Residue replacements in an antibody Fv modelled against an ASCH domain-containing protein

The target is an ASCH domain-containing protein from Oscillatoriales.

Target sequence: MESTQAIQDVKEITFPATVVSIINRYKLAINRGTIHGLKEGQRVLVYRMSEEELRDPNSGESLGYLEIVKGKGRIIHVQEKISTIESDQKQFRRMATKRTGLYGSGEEVMETLDELIPFEDPEVGDMVKPI

Starting heavy and light chains, each numbered sequentially: VH: DVQLQESGPSLVKPSQTLSLTCSVTGDSISSHLSSWIRKFPGNRLEYMGYVSYTGITNYNPSLKSRISITRDTSKNQYYLDLNSVTTEDTATYYCANQNYGYWGQGTLVTVSA VL: DIVLTQSPATLSVTPGNSVSLSCRASQSVDDVLHWYQQKSHESPRLLIKYDDELESGIPSRFSGSGSGTDFTLSINSVETEDFGMYFCQQTRSRPYTFGGGTKLEIK

Computed backbone of the complex, before any changes:
Amino acid sequence: MESTQAIQDVKEITFPATVVSIINRYKLAINRGTIHGLKEGQRVLVYRMSEEELRDPNSGESLGYLEIVKGKGRIIHVQEKISTIESDQKQFRRMATKRTGLYGSGEEVMETLDELIPFEDPEVGDMVKPI
Amino acid sequence: DVQLQESGPSLVKPSQTLSLTCSVTGDSISSHLSSWIRKFPGNRLEYMGYVSYTGITNYNPSLKSRISITRDTSKNQYYLDLNSVTTEDTATYYCANQNYGYWGQGTLVTVSA
Amino acid sequence: DIVLTQSPATLSVTPGNSVSLSCRASQSVDDVLHWYQQKSHESPRLLIKYDDELESGIPSRFSGSGSGTDFTLSINSVETEDFGMYFCQQTRSRPYTFGGGTKLEIK
Repeated sequence: MESTQAIQDVKEITFPATVVSIINRYKLAINRGTIHGLKEGQRVLVYRMSEEELRDPNSGESLGYLEIVKGKGRIIHVQEKISTIESDQKQFRRMATKRTGLYGSGEEVMETLDELIPFEDPEVGDMVKPI
Repeated sequence: DVQLQESGPSLVKPSQTLSLTCSVTGDSISSHLSSWIRKFPGNRLEYMGYVSYTGITNYNPSLKSRISITRDTSKNQYYLDLNSVTTEDTATYYCANQNYGYWGQGTLVTVSA
Repeated sequence: DIVLTQSPATLSVTPGNSVSLSCRASQSVDDVLHWYQQKSHESPRLLIKYDDELESGIPSRFSGSGSGTDFTLSINSVETEDFGMYFCQQTRSRPYTFGGGTKLEIK
């Protein structure tokens, strides 16, 4: 029957997944979950495809389309059909912080902080794949 | 540079369908989420809906039964159809790629008998 | 629907002074809050995305702050070109919504 075969043909390809909600600039919801075999801790790439086909300048061979990377992260929560991914990229940043000294005086010191890098311009419809 | 341009009628009669076209140059509609937003008299903005670059639509529930957003990637255009309009649909209509800050100039559509 | 309430509705300022515009959400939008400027007969212009990320080409006198439900757009030393309407928008939850706007006008 057409509807039975259509259901079998719609059997989901696990990846690429699709961003369906932007929770914040560091957290995205995707349309894959436990029924697709996703597990917490799996690392992923968030990207979109460029429209420009690239070719080898020497041979003329098509190399395909450039992935425009929005960021990297990992699955932090998995539901039946949805997973939440969080950016896991960090950048080194030096900043002055104020600290109360032993004698009660405040003074600035330079500290190194690891800050998470947000996803770059995340959009509903962005693609997600394992890395 | 990316440019978006709305086109379509400026006057539509009640009960008719409002049909607008957004023509995009300088980038592809297959690369970005394509939106329609309208601004009513009195400066109230309403997000009408989008079509994603994979073809998935999402509509404001206030318009769900009346709105359709479609696209033609070969023409690099996307479209708004708003059925059964009333005078309350009089507004300036914008097409937009909001995440990247690109908006059309807007087109005023008046719904009047 | 998430309601964004902007205040004040109208803000009169002498050029050179600094101002703050408020946007309050009816429920948390985390940092998924954006600011637009719209001058007469122009389309909206994106100023700030994700609460505090200044859009390329926007003067540094504009800044955003806040999170959750309370957000502020600040303009240091307002210039004559800054007068117009300012809107906040959330894209955290569908349907996406805009605030009612603040009109910034010359005093």

All structures here are predicted, and every statement about binding rests on a computed assessment of their interfaces, not on measurement.

1. The first mutant combines heavy H32R in CDR-H1 with heavy Y53S in CDR-H2. Heavy H32 only grazes target R48 and E123, whereas heavy Y53 lies against target R48, G125 and D126, hydrogen bonding to the backbone of the latter two and to the D126 side chain. The modelled interaction gets stronger, and this mutant becomes the running best. Heavy R32 sits near the like-charged target R48, and heavy S53 retains just a faint contact with target G125. Heavy S28 gains a backbone hydrogen bond to target E51, heavy D27 approaches that same acidic residue, and heavy N99 no longer rests against target E123. These contacts do not explain the gain, and neither replacement can be credited separately.

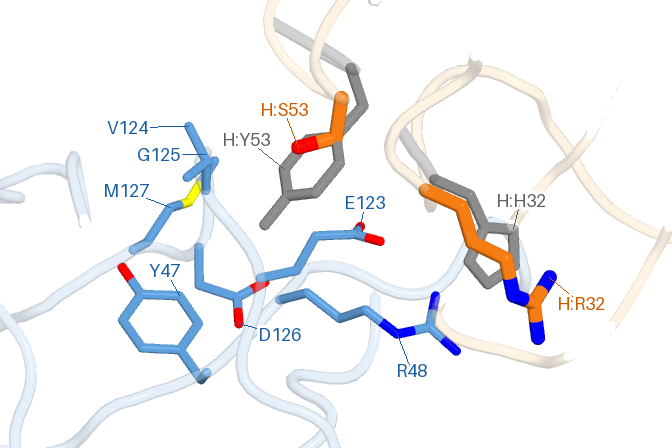
Heavy H32R and Y53S near target R48, E123, G125 and D126, with old side chains in gray, new ones in orange and target residues in blue. The close-ups each come from a single predicted structure, whose polar contacts are dashed; some don't hold up in repeat predictions, and the text doesn't count them.

2. Light E53D shortens an acidic CDR-L2 side chain that lies against target R25 and forms a salt bridge with it. Predicted binding is essentially unchanged, and the running best stays as it is. Light D53 hardly reaches the arginine. The lost bridge may be dispensable because light D31 and D52 also pair with target R25.

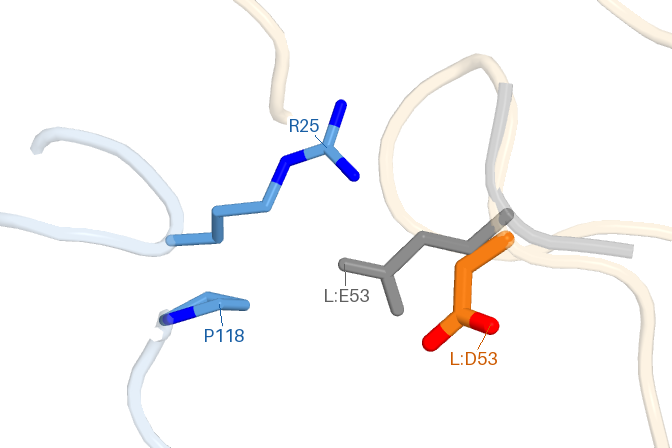
Light E53D, shown with target R25 and P118.

3. Heavy S31L replaces a small polar CDR-H1 residue whose backbone hydrogen bonds to target R48. The mutant ranks lower than the running best and is set aside. Heavy L31 leans against target E51, while the bond to target R48 disappears, as does the backbone bond from heavy S28 to target E51. A bulky nonpolar side chain probably suits this charged patch poorly and may nudge the loop away from its polar partners.

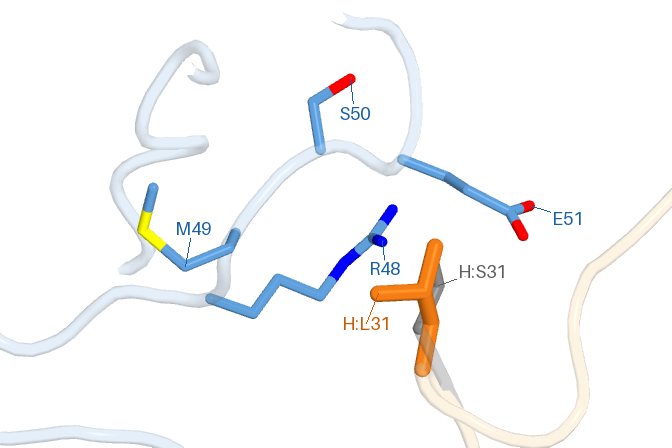
Heavy S31L beside target R48, M49, S50 and E51.

4. Heavy R32N puts a shorter, neutral amide in place of the CDR-H1 arginine that lies near target R48. This is predicted to weaken binding sharply, so the arginine stays. The mutant cannot be placed reliably on the target, which leaves no new contacts to interpret. Simple relief of repulsion between two arginines would have suggested the opposite result. The length or charge of heavy R32 may therefore contribute something that its immediate neighbours do not reveal.

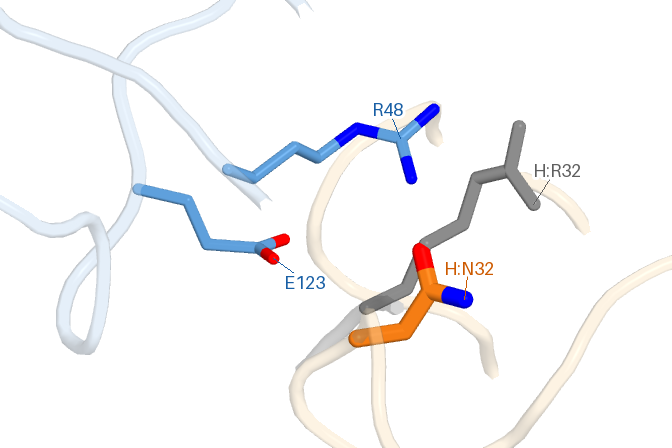
Heavy R32N overlaid on the earlier design's pose, with target R48 and E123.

5. This mutant pairs heavy L33I in CDR-H1 with light D51A in CDR-L2. Heavy L33 rests against target E123 and hydrogen bonds to it through the backbone, while light D51 has only marginal contact with target R25. The modelled interaction gets much weaker, and neither replacement is kept. No dependable binding arrangement emerges. Isoleucine branches closer to the backbone than leucine and could disturb the bond to target E123, while alanine removes a negative charge near target R25. Either change, or both, could be responsible.

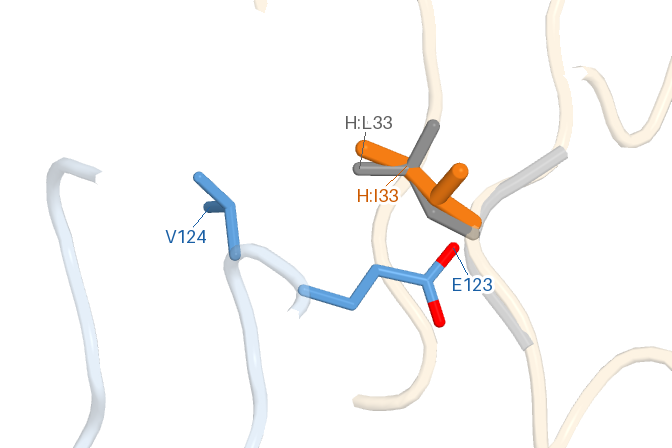
Heavy L33I next to target E123 and V124.

6. Light D52W exchanges a CDR-L2 aspartate, salt-bridged to target R25, for a large aromatic residue. The replacement is predicted to weaken binding and is not carried forward. Light W52 lies against the arginine but cannot supply the ion pair, and light D31 loses its close contact with target N24. The heavy chain also adjusts around target E51: heavy S30 comes into contact, heavy S28 loses its backbone bond and heavy D27 moves away. Contact with a ring seems a poor substitute for a complementary charge here, although the added bulk may also matter.

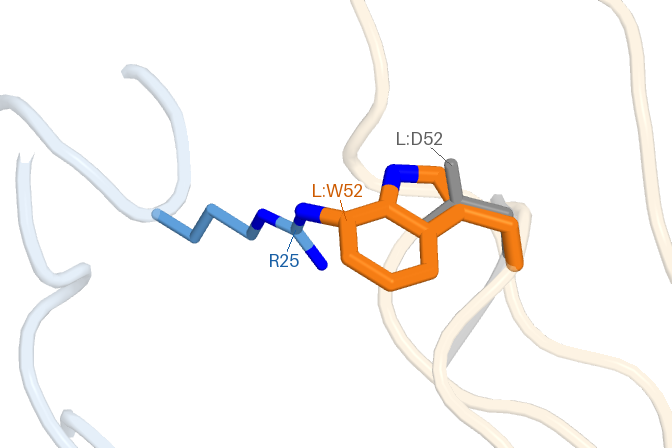
Light D52W alongside target R25.

7. Light R94K keeps the positive charge of a CDR-L3 residue that hydrogen bonds to the backbone of target V20, in a strand. The mutant ranks lower, and the running best retains its arginine. Light K94 makes the same backbone bond, so the contacts alone do not account for the difference. Arginine's longer reach and flat guanidinium group, with its several hydrogen bond donors, may engage the backbone carbonyl with better geometry.

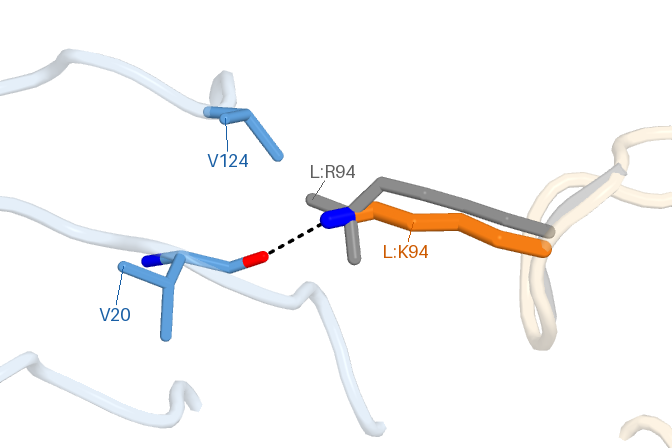
Light R94K, shown with target V20 and V124.

8. Light R92K makes the same exchange at a nearby CDR-L3 position, where arginine lies along target I23 and hydrogen bonds to its backbone. The modelled interaction gets weaker, so the running best is unchanged. Light K92 preserves both kinds of contact, and light Y50 even gains a hydrogen bond to the backbone of target P122. Again the contacts offer no clear explanation. One possibility is that the broader end of arginine covers this stretch of strand better than lysine does.

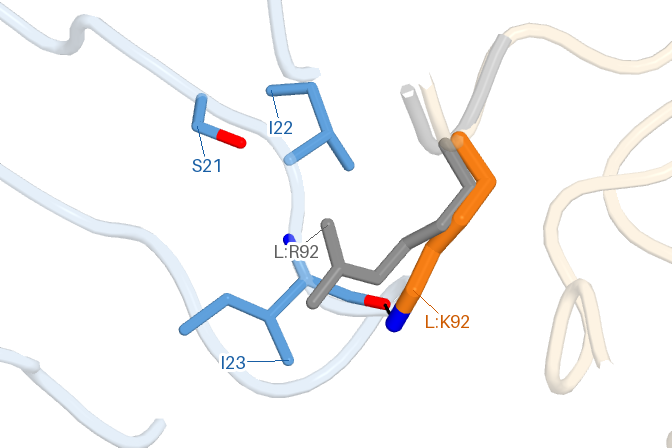
Light R92K beside target S21, I22 and I23.

9. Heavy Y100M in CDR-H3 is combined with light D31L in CDR-L1. Heavy Y100 hydrogen bonds to target K70. Light D31 nestles against target N24 and R25, forming both a salt bridge with R25 and a hydrogen bond to its backbone. The pair ranks far below the running best and is discarded. The prediction does not settle on a trustworthy complex. Both replacements remove polar groups that engage basic target residues, which plausibly accounts for the drop, but their shares cannot be separated.

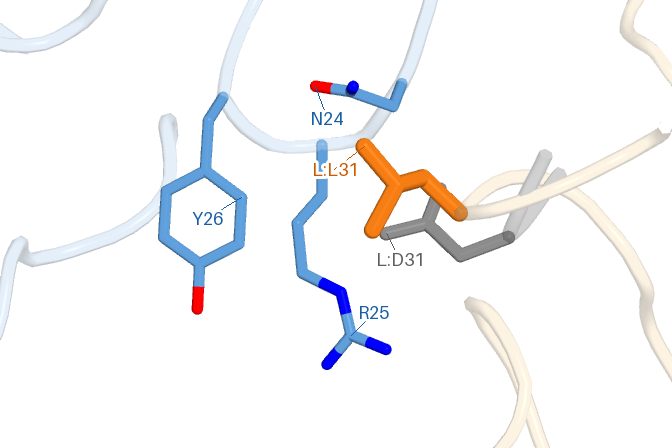
Light D31L overlaid on the earlier design's pose, with target N24, R25 and Y26.

10. Heavy Q98R introduces a positive charge at a CDR-H3 position where glutamine has no consistent contact with the target. It is predicted to strengthen binding, and the mutant becomes the running best. Heavy R98 only brushes target E123, and heavy S28 loses its backbone bond to target E51. No salt bridge appears, so the benefit may come from longer-range attraction to the acidic loop carrying target D121 and E123, or from an effect on the shape of CDR-H3.

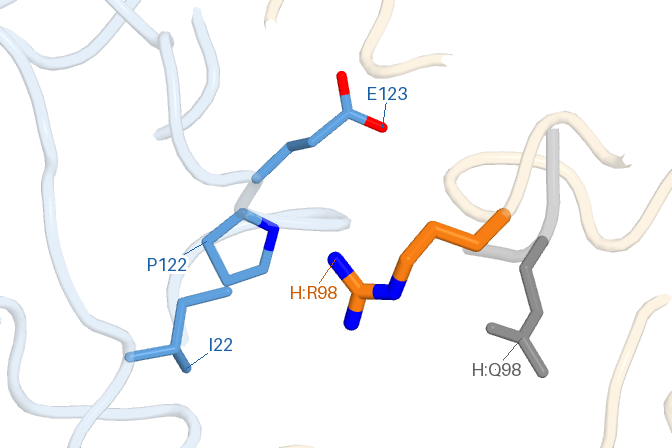
Heavy Q98R near target I22, P122 and E123.

11. This mutant carries heavy L33F and light R94V. In the running best, heavy L33 fits against target E123 and V124 and keeps its backbone bond to E123, while light R94 bonds to the backbone of target V20. Predicted binding falls steeply, and both replacements are dropped. The position of the antibody on the target becomes too uncertain to describe. Phenylalanine may crowd the space that leucine fills, and a valine side chain cannot donate the hydrogen bond to target V20. The result does not show which matters more.

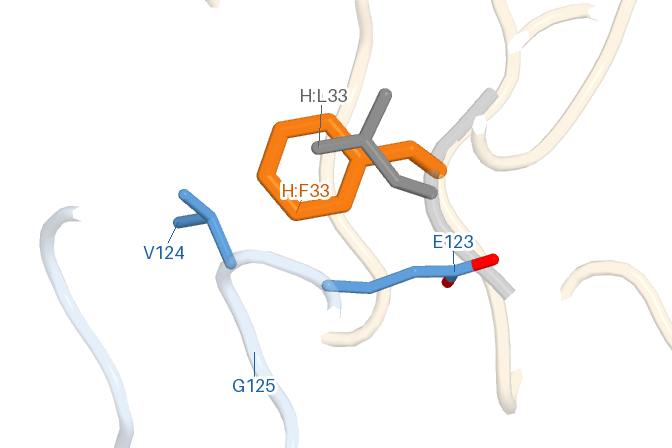
Heavy L33F against target E123, V124 and G125.

12. Heavy S53T in CDR-H2 accompanies light T91A in CDR-L3. Heavy S53 by now hydrogen bonds to the backbone of target G125, and light T91 just skims target I22. The mutant ranks about level with the running best, which remains in place. Heavy T53 makes only slight contact with target G125, light A91 still skims target I22, and light V32 loses its close contact with target N24. Both positions appear to tolerate these modest changes, unless opposing effects cancel.

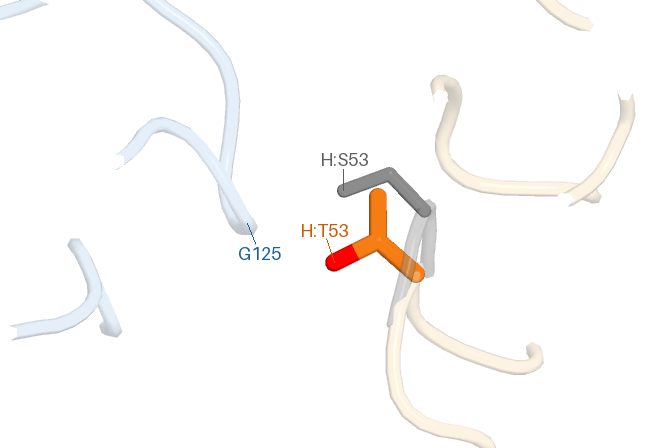
Heavy S53T beside target G125.

13. Heavy G101K in CDR-H3 is combined with light E53D. The glycine has no persistent contact with the target, and light E53 still lies against target R25 in a salt bridge. Together they make the modelled interaction stronger, and both enter the running best. Heavy K101 also makes no lasting contact, light D53 scarcely reaches target R25, and light Y50 loses its close contact with target P122. The contacts thus leave the gain unexplained. Light E53D alone was neutral in mutant 2, which hints at a role for the lysine through charge or loop shape. However, the background has since changed and heavy G101K is not tested alone, so the credit stays with the pair.

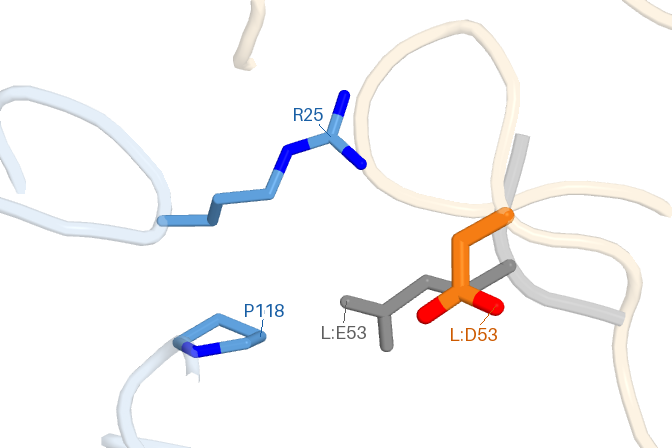
Light E53D with target R25 and P118.

14. Light R94K is tested again, now in the updated running best, where the arginine still hydrogen bonds to the backbone of target V20. As in mutant 7, it is predicted to weaken binding and is not retained. Lysine once more preserves the bond. The same result in two backgrounds supports the inference that this site favors the shape or bonding geometry of arginine, and that positive charge alone is not enough.

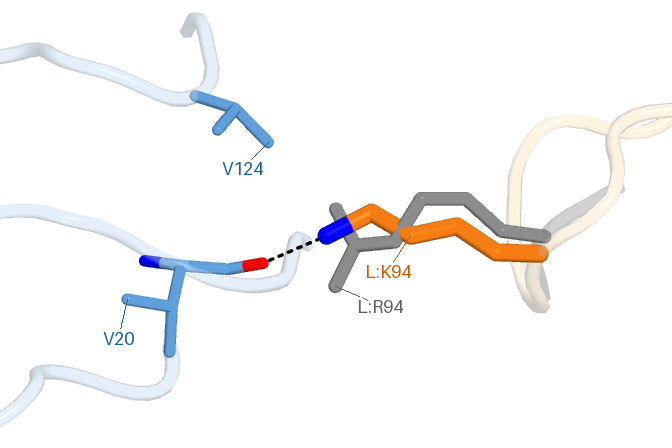
Light R94K near target V20 and V124.

15. Heavy R32D reverses the charge of a CDR-H1 residue that now lies against target R48 and close to target K70, both positively charged. The mutant ranks far lower, and the running best keeps heavy R32. Heavy D32 ends up near the acidic target E123 without pairing with either basic residue. Heavy D27 approaches target E51, and heavy R98 comes near target R48 while gaining a backbone hydrogen bond to target E123. The new like-charge encounters may contribute, but neutral asparagine also fared badly in mutant 4. Loss of the long, positive side chain is the explanation that fits both.

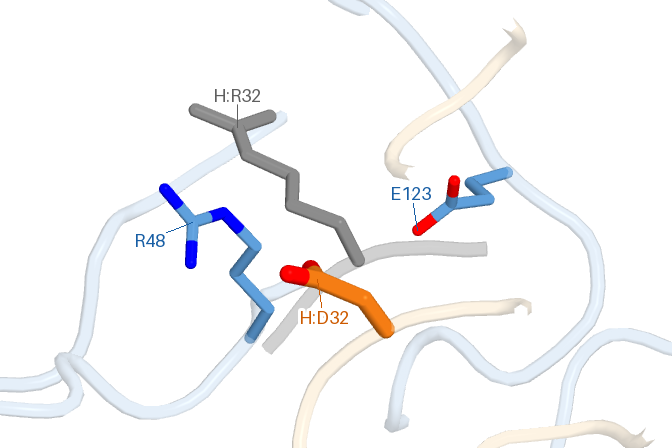
Heavy R32D with target R48 and E123.

The overall best design is mutant 13, which carries heavy H32R, Y53S, Q98R and G101K together with light E53D. It ranks far higher than the starting design, and its predicted interface is of moderate confidence.

Final sequences: VH: DVQLQESGPSLVKPSQTLSLTCSVTGDSISSRLSSWIRKFPGNRLEYMGYVSSTGITNYNPSLKSRISITRDTSKNQYYLDLNSVTTEDTATYYCANRNYKYWGQGTLVTVSA VL: DIVLTQSPATLSVTPGNSVSLSCRASQSVDDVLHWYQQKSHESPRLLIKYDDDLESGIPSRFSGSGSGTDFTLSINSVETEDFGMYFCQQTRSRPYTFGGGTKLEIK

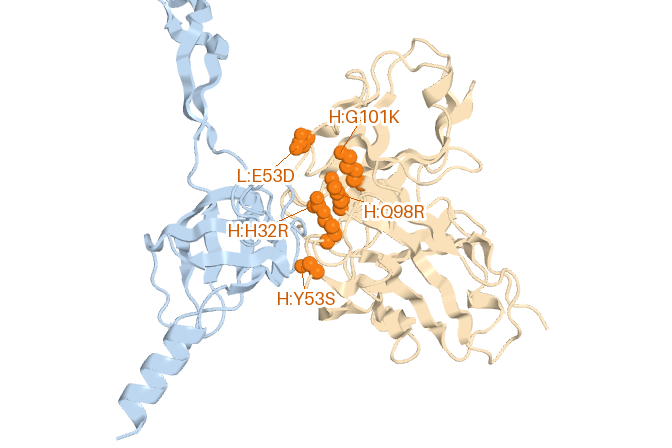
The whole final complex, with the target in pale blue, the binder in pale orange and the side chains that differ from the start as orange spheres.

On the light chain, the predictions favor acidic and polar residues around target N24 and R25. Light D31 and D52 form salt bridges with R25, light D30 and V32 meet N24, and light Y50 lies against target I22 and R25. Light K49 pairs with target D121. Along the neighbouring strand, arginine is preferred to lysine at light 92 and 94, which bond to the backbone of target I23 and V20. Light 53 accepts either acidic residue.

On the heavy chain, they favor a small polar residue at 31 and arginine at 32, both beside target R48, and arginine at 98 near the acidic loop. Heavy L33 against target E123 and V124, and heavy N99 bonded to the backbone of target P122, complete this side of the interface. Heavy 53 appears to accept serine or threonine, and lysine at heavy 101 is supported only in combination with light E53D.

The predictions argue against bulky nonpolar residues at heavy 31 or light 52, and against short neutral or acidic residues at heavy 32, however unfavorable its arginine looks beside target R48. Replacing heavy L33, heavy Y100, light D31 or light D51 also appears risky, though that evidence comes only from paired replacements.